# Side-chain changes in a minibinder against an HK97 gp10 family phage protein

Target, an HK97 gp10 family phage protein: MSVKIEGIDSVRRVLSDLLPSEARLLTRQTTKDVAQAIVDQATPLMPVDQGDLVRSTKARQEKDKDGVGQASVRVEKRAFYWRFLEYGDGPDGIEYAFFARARELVMSNIDEVATRAFVRRLAARIQKVAGR

Starting binder: HIEILMKLSIPIKDLLELLKEAKEVFEELEKKNGGDISDEEIIKIIKKIAKSHFSKMIAKNDEEEKKQ

Co-folded model of the target and the binder:
Amino acid sequence: MSVKIEGIDSVRRVLSDLLPSEARLLTRQTTKDVAQAIVDQATPLMPVDQGDLVRSTKARQEKDKDGVGQASVRVEKRAFYWRFLEYGDGPDGIEYAFFARARELVMSNIDEVATRAFVRRLAARIQKVAGR
Amino acid sequence: HIEILMKLSIPIKDLLELLKEAKEVFEELEKKNGGDISDEEIIKIIKKIAKSHFSKMIAKNDEEEKKQ
């Protein structure tokens, strides 16, 4: 994904004028983007015919707790059967392990994943300010 | 009914430190270069600063889990 910055002056203005509430929002968005990366890694590993599972797997922003931005990976009730597919207890006996593998892929590289998400969010904010 | 598979956390204070460092770095670069820096170089600098801070955040999380 390409990231555009509108020159150093726009970066300096955004960084100089950033309110604490905006920094909290950026933290929350970055945290959710990391959770979304896990979802994005998991969905290609799901059985091809499980569109409901793909649509039911979500990254969600959680309430902040004591100055800590929080997000989660969730599965909606419609796809409650995901456990049988994940662990190999389904009709085909195949252990798909889509969440286990996705978690490992993202968490083993979490600094890079978080950095990419943060930079994308910061760049988007800079562009919004510059485009006024 | 929703099942939570995992929670991810980023301390807001650590991100504020990241932003403070980025501000200081770009203020110094602007003084020296007059703002003649390409968007590609700006992105590389931001990525370097951010990665350093996120690496430290991850190391702290591992340490906290061991103390449980």

Every structure here is a computed model of target and binder, and every binding outcome is a prediction, not a measurement.

## The binder's second helix

The first candidate puts threonine in place of Ile2, valine in place of Ala50, glutamate in place of Lys51 and leucine in place of Phe54. In the starting design, our parent, Ile2 touches the target's Arg74, Ala50 and Phe54 lie against its Phe118, and Lys51 forms a salt bridge with its Glu112. Our model estimates that these substitutions greatly diminish binding. No reliable complex emerges. Placing a negative charge beside the target's Asp111 and Glu112 is a plausible cause, though any of the changes could contribute.

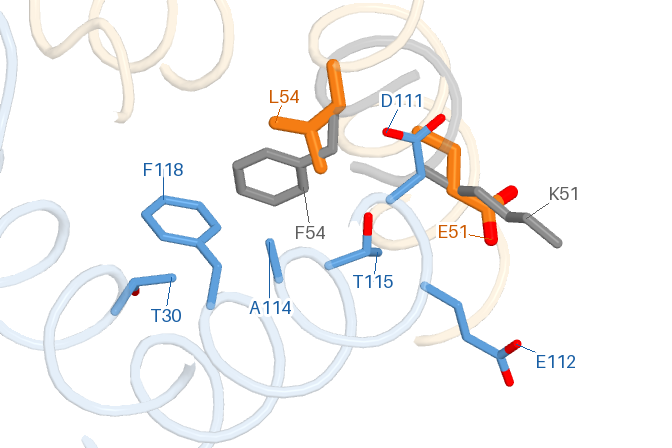
Leucine for Phe54 and glutamate for Lys51 near the target's Asp111, Glu112 and Phe118, with old side chains gray, new ones orange and target residues blue. Throughout, dashed lines are the polar contacts of just the one model drawn; a bond that most other predictions lack is treated as absent in the text.

Next comes leucine in place of Ile42, which rests on the target's Ile5, Gly7 and Ile8. All told, this variant is predicted to bind much more weakly. Its placement is uncertain, leaving no contacts to explain why. Leucine only moves a branch along the side chain, so shape may matter here.

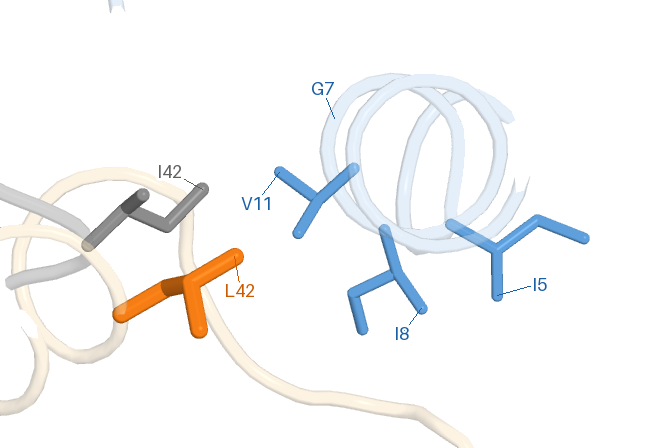
Leucine for Ile42 near the target's Ile5, Gly7 and Ile8.

The same site then receives histidine in place of Ile42. Here's the takeaway: predicted binding deteriorates. His42 touches the target's Ile8 and Val11 but leaves Ile5 and Gly7, and the binder's His1 loses its backbone hydrogen bond to the target's Lys77. Both replacements suggest that isoleucine fits this nonpolar patch particularly well.

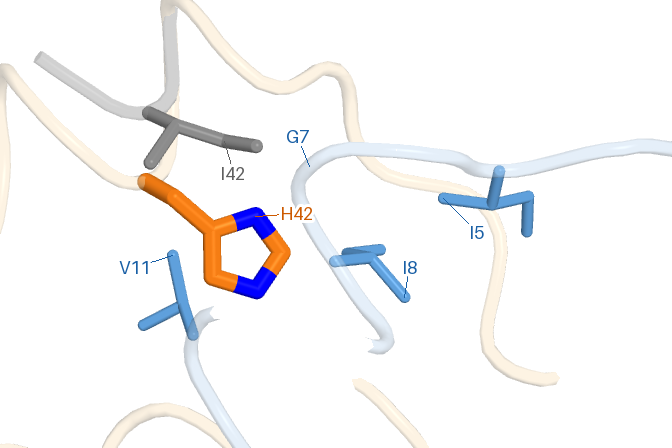
Histidine for Ile42 near the target's Ile5, Gly7, Ile8 and Val11.

## The binder's strand and its partners

This candidate has lysine in place of Glu3, proline in place of Ser9, threonine in place of Phe26 and lysine in place of Glu30. The glutamates form salt bridges with the target's Arg83 and Arg12, respectively, while Ser9 hydrogen-bonds to its Gln70 and Phe26 covers its Ile8 and Val11. The model estimates a steep loss of binding and finds no convincing arrangement. Both charge reversals could turn attraction into repulsion, and proline tends to disrupt strands, but these effects cannot be separated.

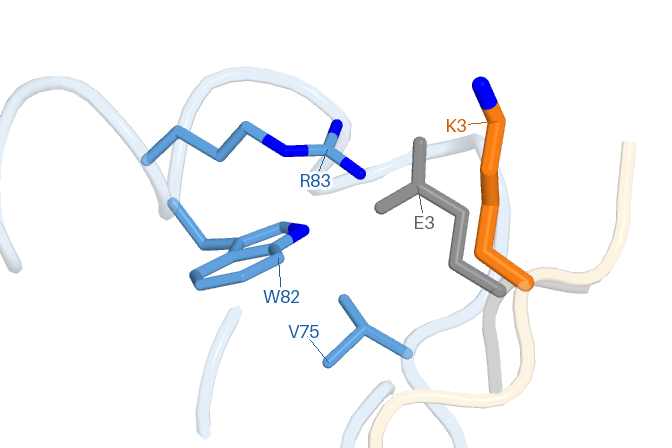
Lysine for Glu3 near the target's Val75, Trp82 and Arg83.

Now we have tyrosine in place of Glu3, histidine in place of Met6, arginine in place of Lys13 and glutamate in place of Lys51. Glu3 and Lys51 supply salt bridges, Met6 touches the target's Ile38, Val73 and Arg103, and Lys13 grazes its Gly67. Overall, the variant is expected to bind far more weakly. It has no dependable docking position, perhaps partly because both salt bridges are forfeited.

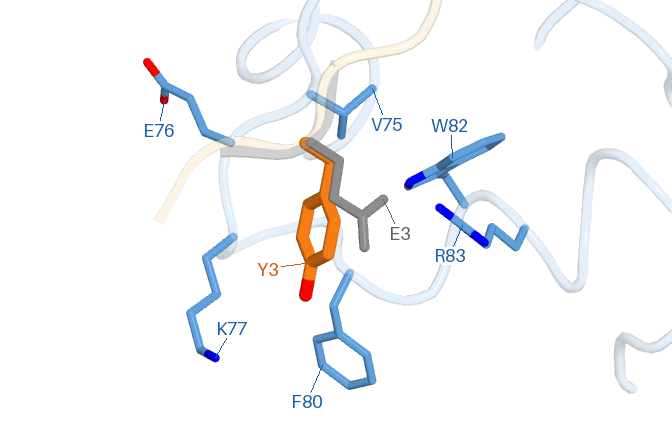
Tyrosine for Glu3 near the target's Val75, Trp82 and Arg83.

A single substitution follows, methionine in place of Ile4, which leans on the target's Arg74. The takeaway is that predicted binding holds about steady, so the parent stays. Met4 also reaches the target's Ser72, while the binder's Ser9 loses its hydrogen bond to the target's Gln70. Either nonpolar side chain seems adequate.

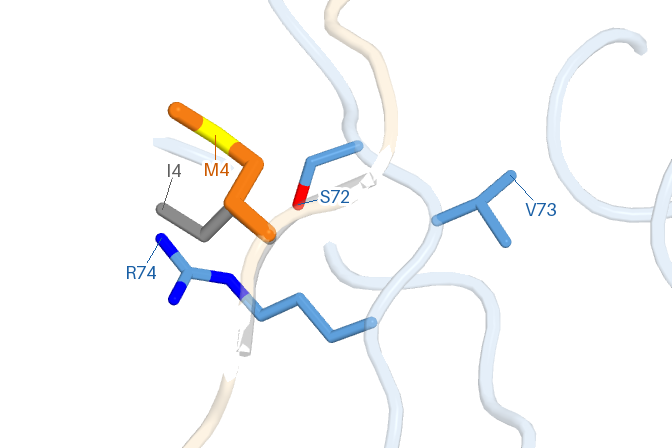
Methionine for Ile4 near the target's Ser72 and Arg74.

The next candidate carries tyrosine in place of Leu8, tryptophan in place of Ile10, glutamine in place of Glu30 and tyrosine in place of Ile42. On the target, Leu8 contacts Val34, Ala35 and Met107, Ile10 contacts Thr27, Thr30 and Thr31, Glu30 pairs with Arg12, and Ile42 covers Ile5 and Ile8. Our model estimates that binding falls sharply. With no trustworthy structure, we can only suspect that the rings crowd sites suited to smaller side chains.

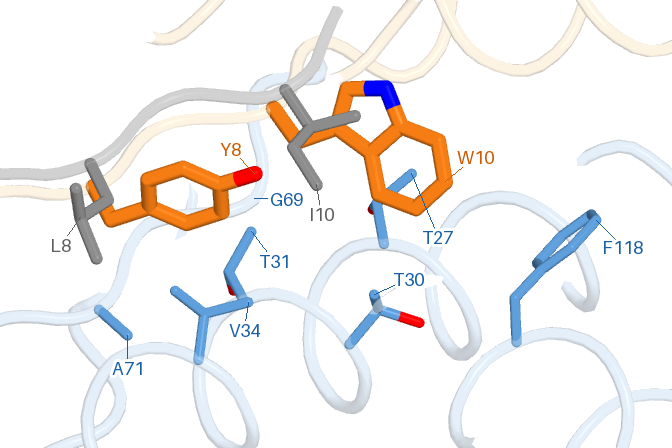
Tyrosine for Leu8 and tryptophan for Ile10 near the target's Thr27, Thr30, Thr31 and Val34.

Consider asparagine in place of Leu8, alanine in place of Leu19, histidine in place of Ala50 and alanine in place of Lys51. These parent residues meet the target's Val34, Leu18, Phe118 and Glu112, respectively. All told, predicted binding is much weaker. The complex is left unresolved; lost nonpolar packing and a lost salt bridge may share the blame.

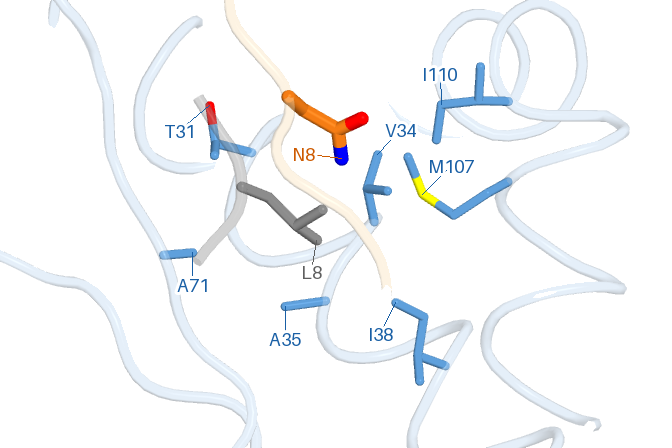
Asparagine for Leu8, laid onto the parent's pose, near the target's Val34, Ala35 and Met107.

## Nonpolar surfaces facing the binder's helices

This candidate places phenylalanine in place of Ile46, which touches the target's Leu122. Here the prediction is that binding deteriorates. Yet Phe46 keeps that contact and adds the target's Ile5, Val11, Leu15 and Ile126. The contacts do not explain the decline, a reminder that touching more residues need not mean fitting better.

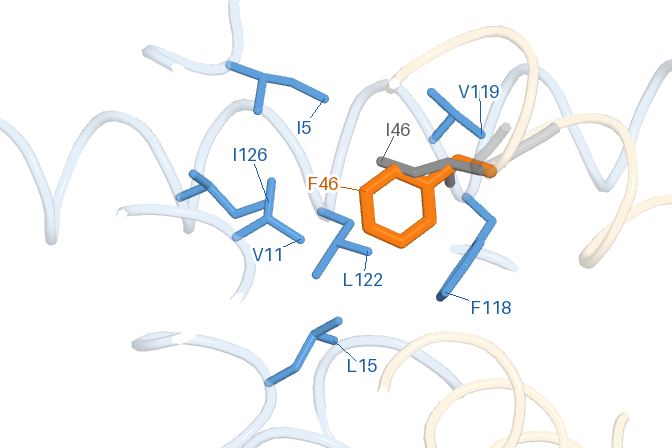
Phenylalanine for Ile46 among the target's Ile5, Val11, Leu15, Leu122 and Ile126.

Next are tyrosine in place of Leu29, aspartate in place of Glu30, phenylalanine in place of Ile42 and arginine in place of Ala50. Leu29 brushes the target's Ile8, and the others contact its Arg12, Ile5 and Phe118, respectively. The model estimates greatly diminished binding and cannot place the binder with confidence. Replacing Ile42 is already costly alone, and arginine may be too large for position 50, but neither is isolated here.

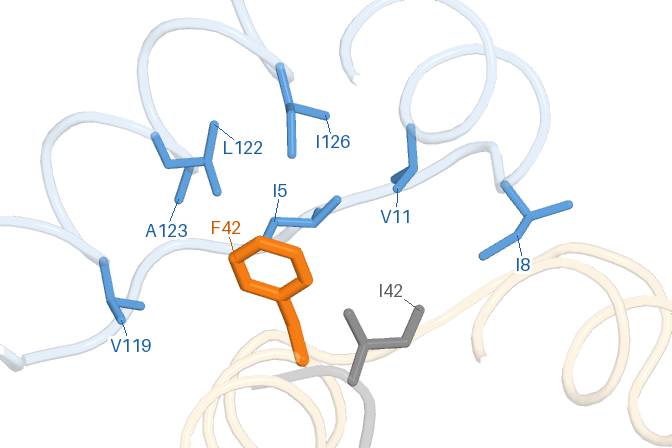
Phenylalanine for Ile42 near the target's Ile5, Ile8, Val11 and Leu122.

Another candidate combines aspartate in place of Leu8, tyrosine in place of Ile12, phenylalanine in place of Ala22 and tryptophan in place of Ile46. Leu8 sits against the target's Val34, Ile12 against its Arg24, Thr27 and Gly67, and Ile46 against its Leu122, while Ala22 just skims its Leu15. Taken together, this variant is predicted to bind far more weakly. No firm binding mode appears. Burying aspartate's charge could be costly, as could the added bulk elsewhere.

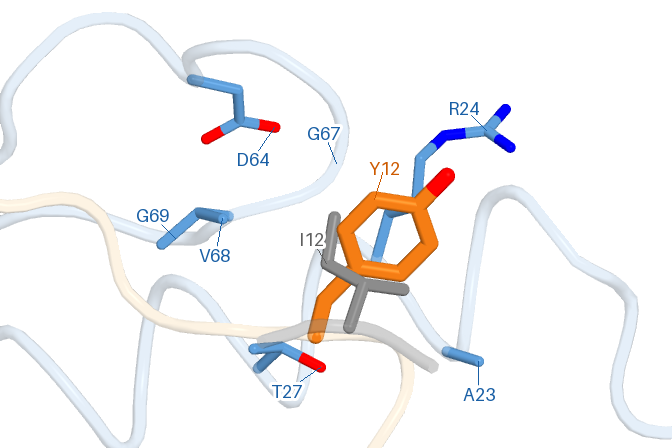
Tyrosine for Ile12, laid onto the parent's pose, near the target's Arg24, Thr27, Asp64 and Gly67.

## The strand's end and the first helix

Now take histidine in place of Ile12 alone. The isoleucine touches the target's Arg24 and Thr27 and makes a backbone hydrogen bond with its Gly67. Here's the takeaway: predicted binding improves, and this candidate becomes the parent. His12 keeps those contacts, reaches the target's Val68, and hydrogen-bonds to its Thr27 and Asp64. The likely advantage is a ring that can both pack and engage polar neighbors, as isoleucine cannot.

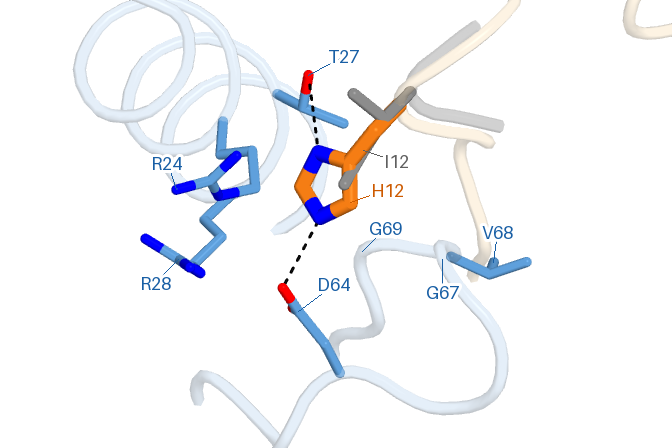
Histidine for Ile12 near the target's Arg24, Thr27, Asp64, Gly67 and Val68.

On this parent comes serine in place of Ile10, which lies across the target's Thr27, Thr30 and Thr31. Our model estimates that this diminishes binding. Ser10 retains the backbone hydrogen bond to the target's Gly69 but loses the threonine contacts, and the binder's His12 no longer hydrogen-bonds to the target's Thr27. Serine is probably too small to fill the site and support its neighbor.

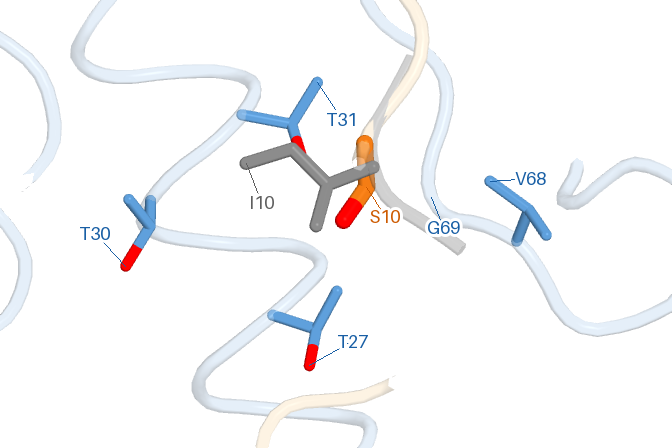
Serine for Ile10 near the target's Thr27, Thr30, Thr31 and Gly69.

The next substitution is leucine in place of Phe26, which covers the target's Ile8 and Val11. All told, this variant is expected to bind about as well as the parent and is not kept. Leu26 touches the same residues, suggesting that nonpolar coverage matters more than an aromatic ring.

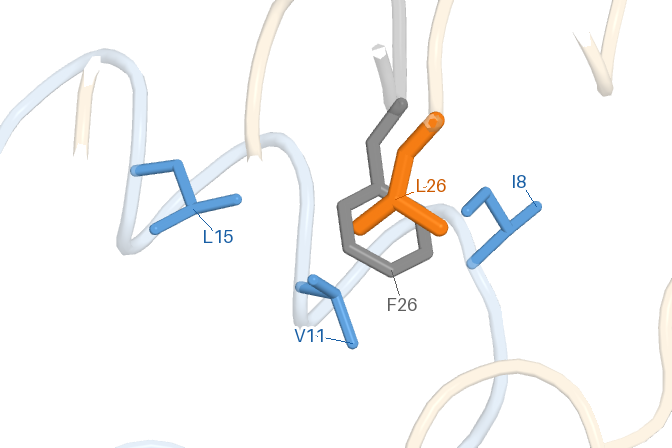
Leucine for Phe26 near the target's Ile8 and Val11.

## Along and beyond the helical contact faces

Near the binder's C-terminus comes histidine in place of Glu65, which has no lasting contact with the target. The modeled takeaway is that binding holds roughly steady, and the parent remains. His65 makes no stable contact either, which probably explains the indifference.

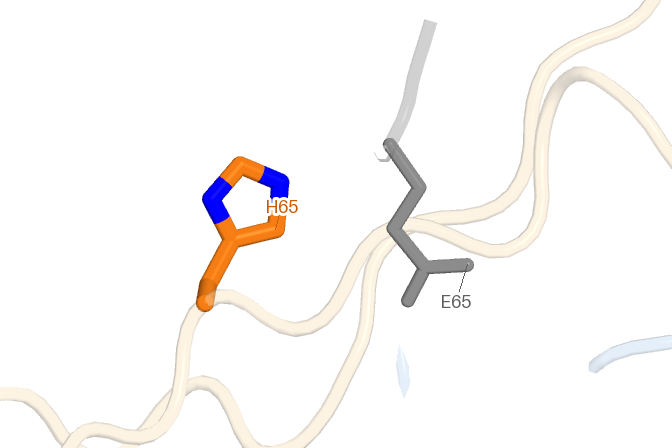
Histidine for Glu65, with the old binder laid onto the new pose and no target residue close enough to draw.

Earlier in that helix, a candidate has phenylalanine in place of Ile58, which touches the target's Ile110 and Asp111. Our model estimates that this boosts binding, so it joins His12 in the parent. Phe58 keeps the target's Ile110 and trades its Asp111 for Ala114. The broad ring plausibly covers this nonpolar patch better.

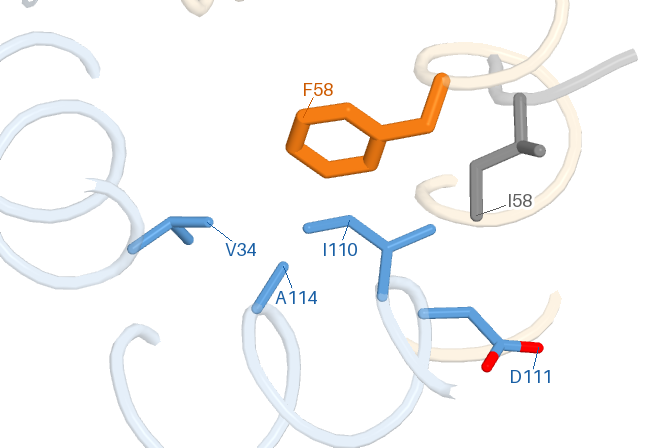
Phenylalanine for Ile58 near the target's Ile110, Asp111 and Ala114.

Then comes isoleucine in place of Glu30, which forms a salt bridge with the target's Arg12 but also sits near its like-charged Asp9. Overall, the variant is predicted to bind much as before, and it is not carried forward. Ile30 rests on the target's Ile8 and Arg12. New packing and relief from repulsion may offset the lost salt bridge.

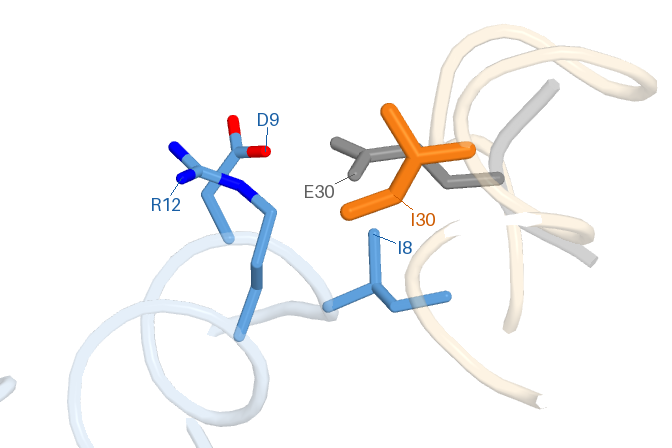
Isoleucine for Glu30 near the target's Ile8, Asp9 and Arg12.

This candidate brings arginine in place of Ser9, methionine in place of Leu15, tyrosine in place of Glu30 and lysine in place of Ser52. Ser9 now only grazes the target around Gln70, Leu15 touches its Leu26, Thr27 and Phe118, Glu30 pairs with its Arg12, and Ser52 has no steady partner. Here's the takeaway: predicted binding improves, and all four are kept. Arg9 contacts the target's Val68, Met15 retains its Thr27 and Phe118, and Lys52 remains unengaged. Tyr30 lies on the target's Ile8 and Arg12, while the binder's Glu27 takes over the salt bridge. Gaining packing while preserving that charge pair may help, but no single substitution can be credited.

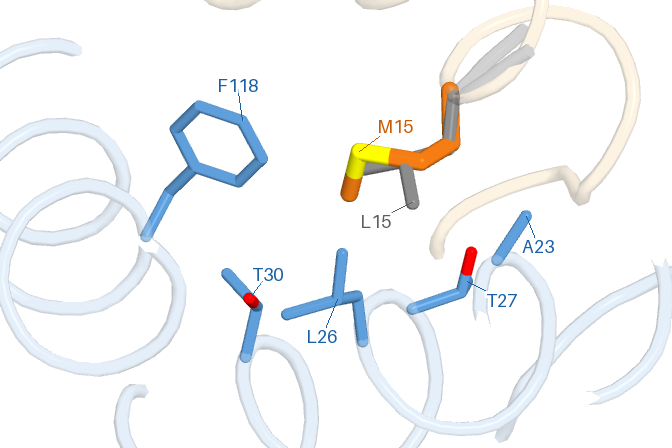
Methionine for Leu15 near the target's Leu26, Thr27 and Phe118.

## The whole interface

The best design carries Arg9, His12, Met15, Tyr30, Lys52 and Phe58. Its interface is modeled with confidence, and it is predicted to bind far better than the start.

Final binder: HIEILMKLRIPHKDMLELLKEAKEVFEELYKKNGGDISDEEIIKIIKKIAKKHFSKMFAKNDEEEKKQ

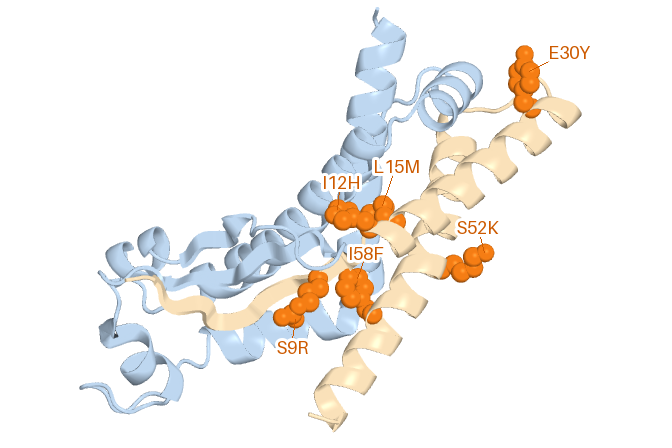
The final complex, with the target pale blue, the binder pale orange and side chains that differ from the start shown as orange spheres.

The predictions favor a binder strand that pairs with the target's backbone from Gly69 to Val75, with nonpolar side chains at binder positions 5, 6, 8 and 10. Just beyond it, they favor histidine at 12, bonding to the target's Thr27 and Asp64. On the helices, they favor isoleucine at 42 and 46, phenylalanine or leucine at 26, and phenylalanine at 58 against the target's Ile110 and Ala114. The best design also keeps Ala50 and Phe54 against the target's Phe118, and pairs Glu3, Glu27 and Lys51 with the target's Arg83, Arg12 and Glu112, although none of these is tested alone. Binder positions 4, 30 and 65 appear more tolerant.

The predictions argue against shrinking the binder's Ile10 to serine, reshaping Ile42 or enlarging Ile46. More tentatively, because the evidence comes from combined substitutions, they discourage polar or bulky replacements for its Leu8, larger residues at 50, and charge reversals at 3 and 51.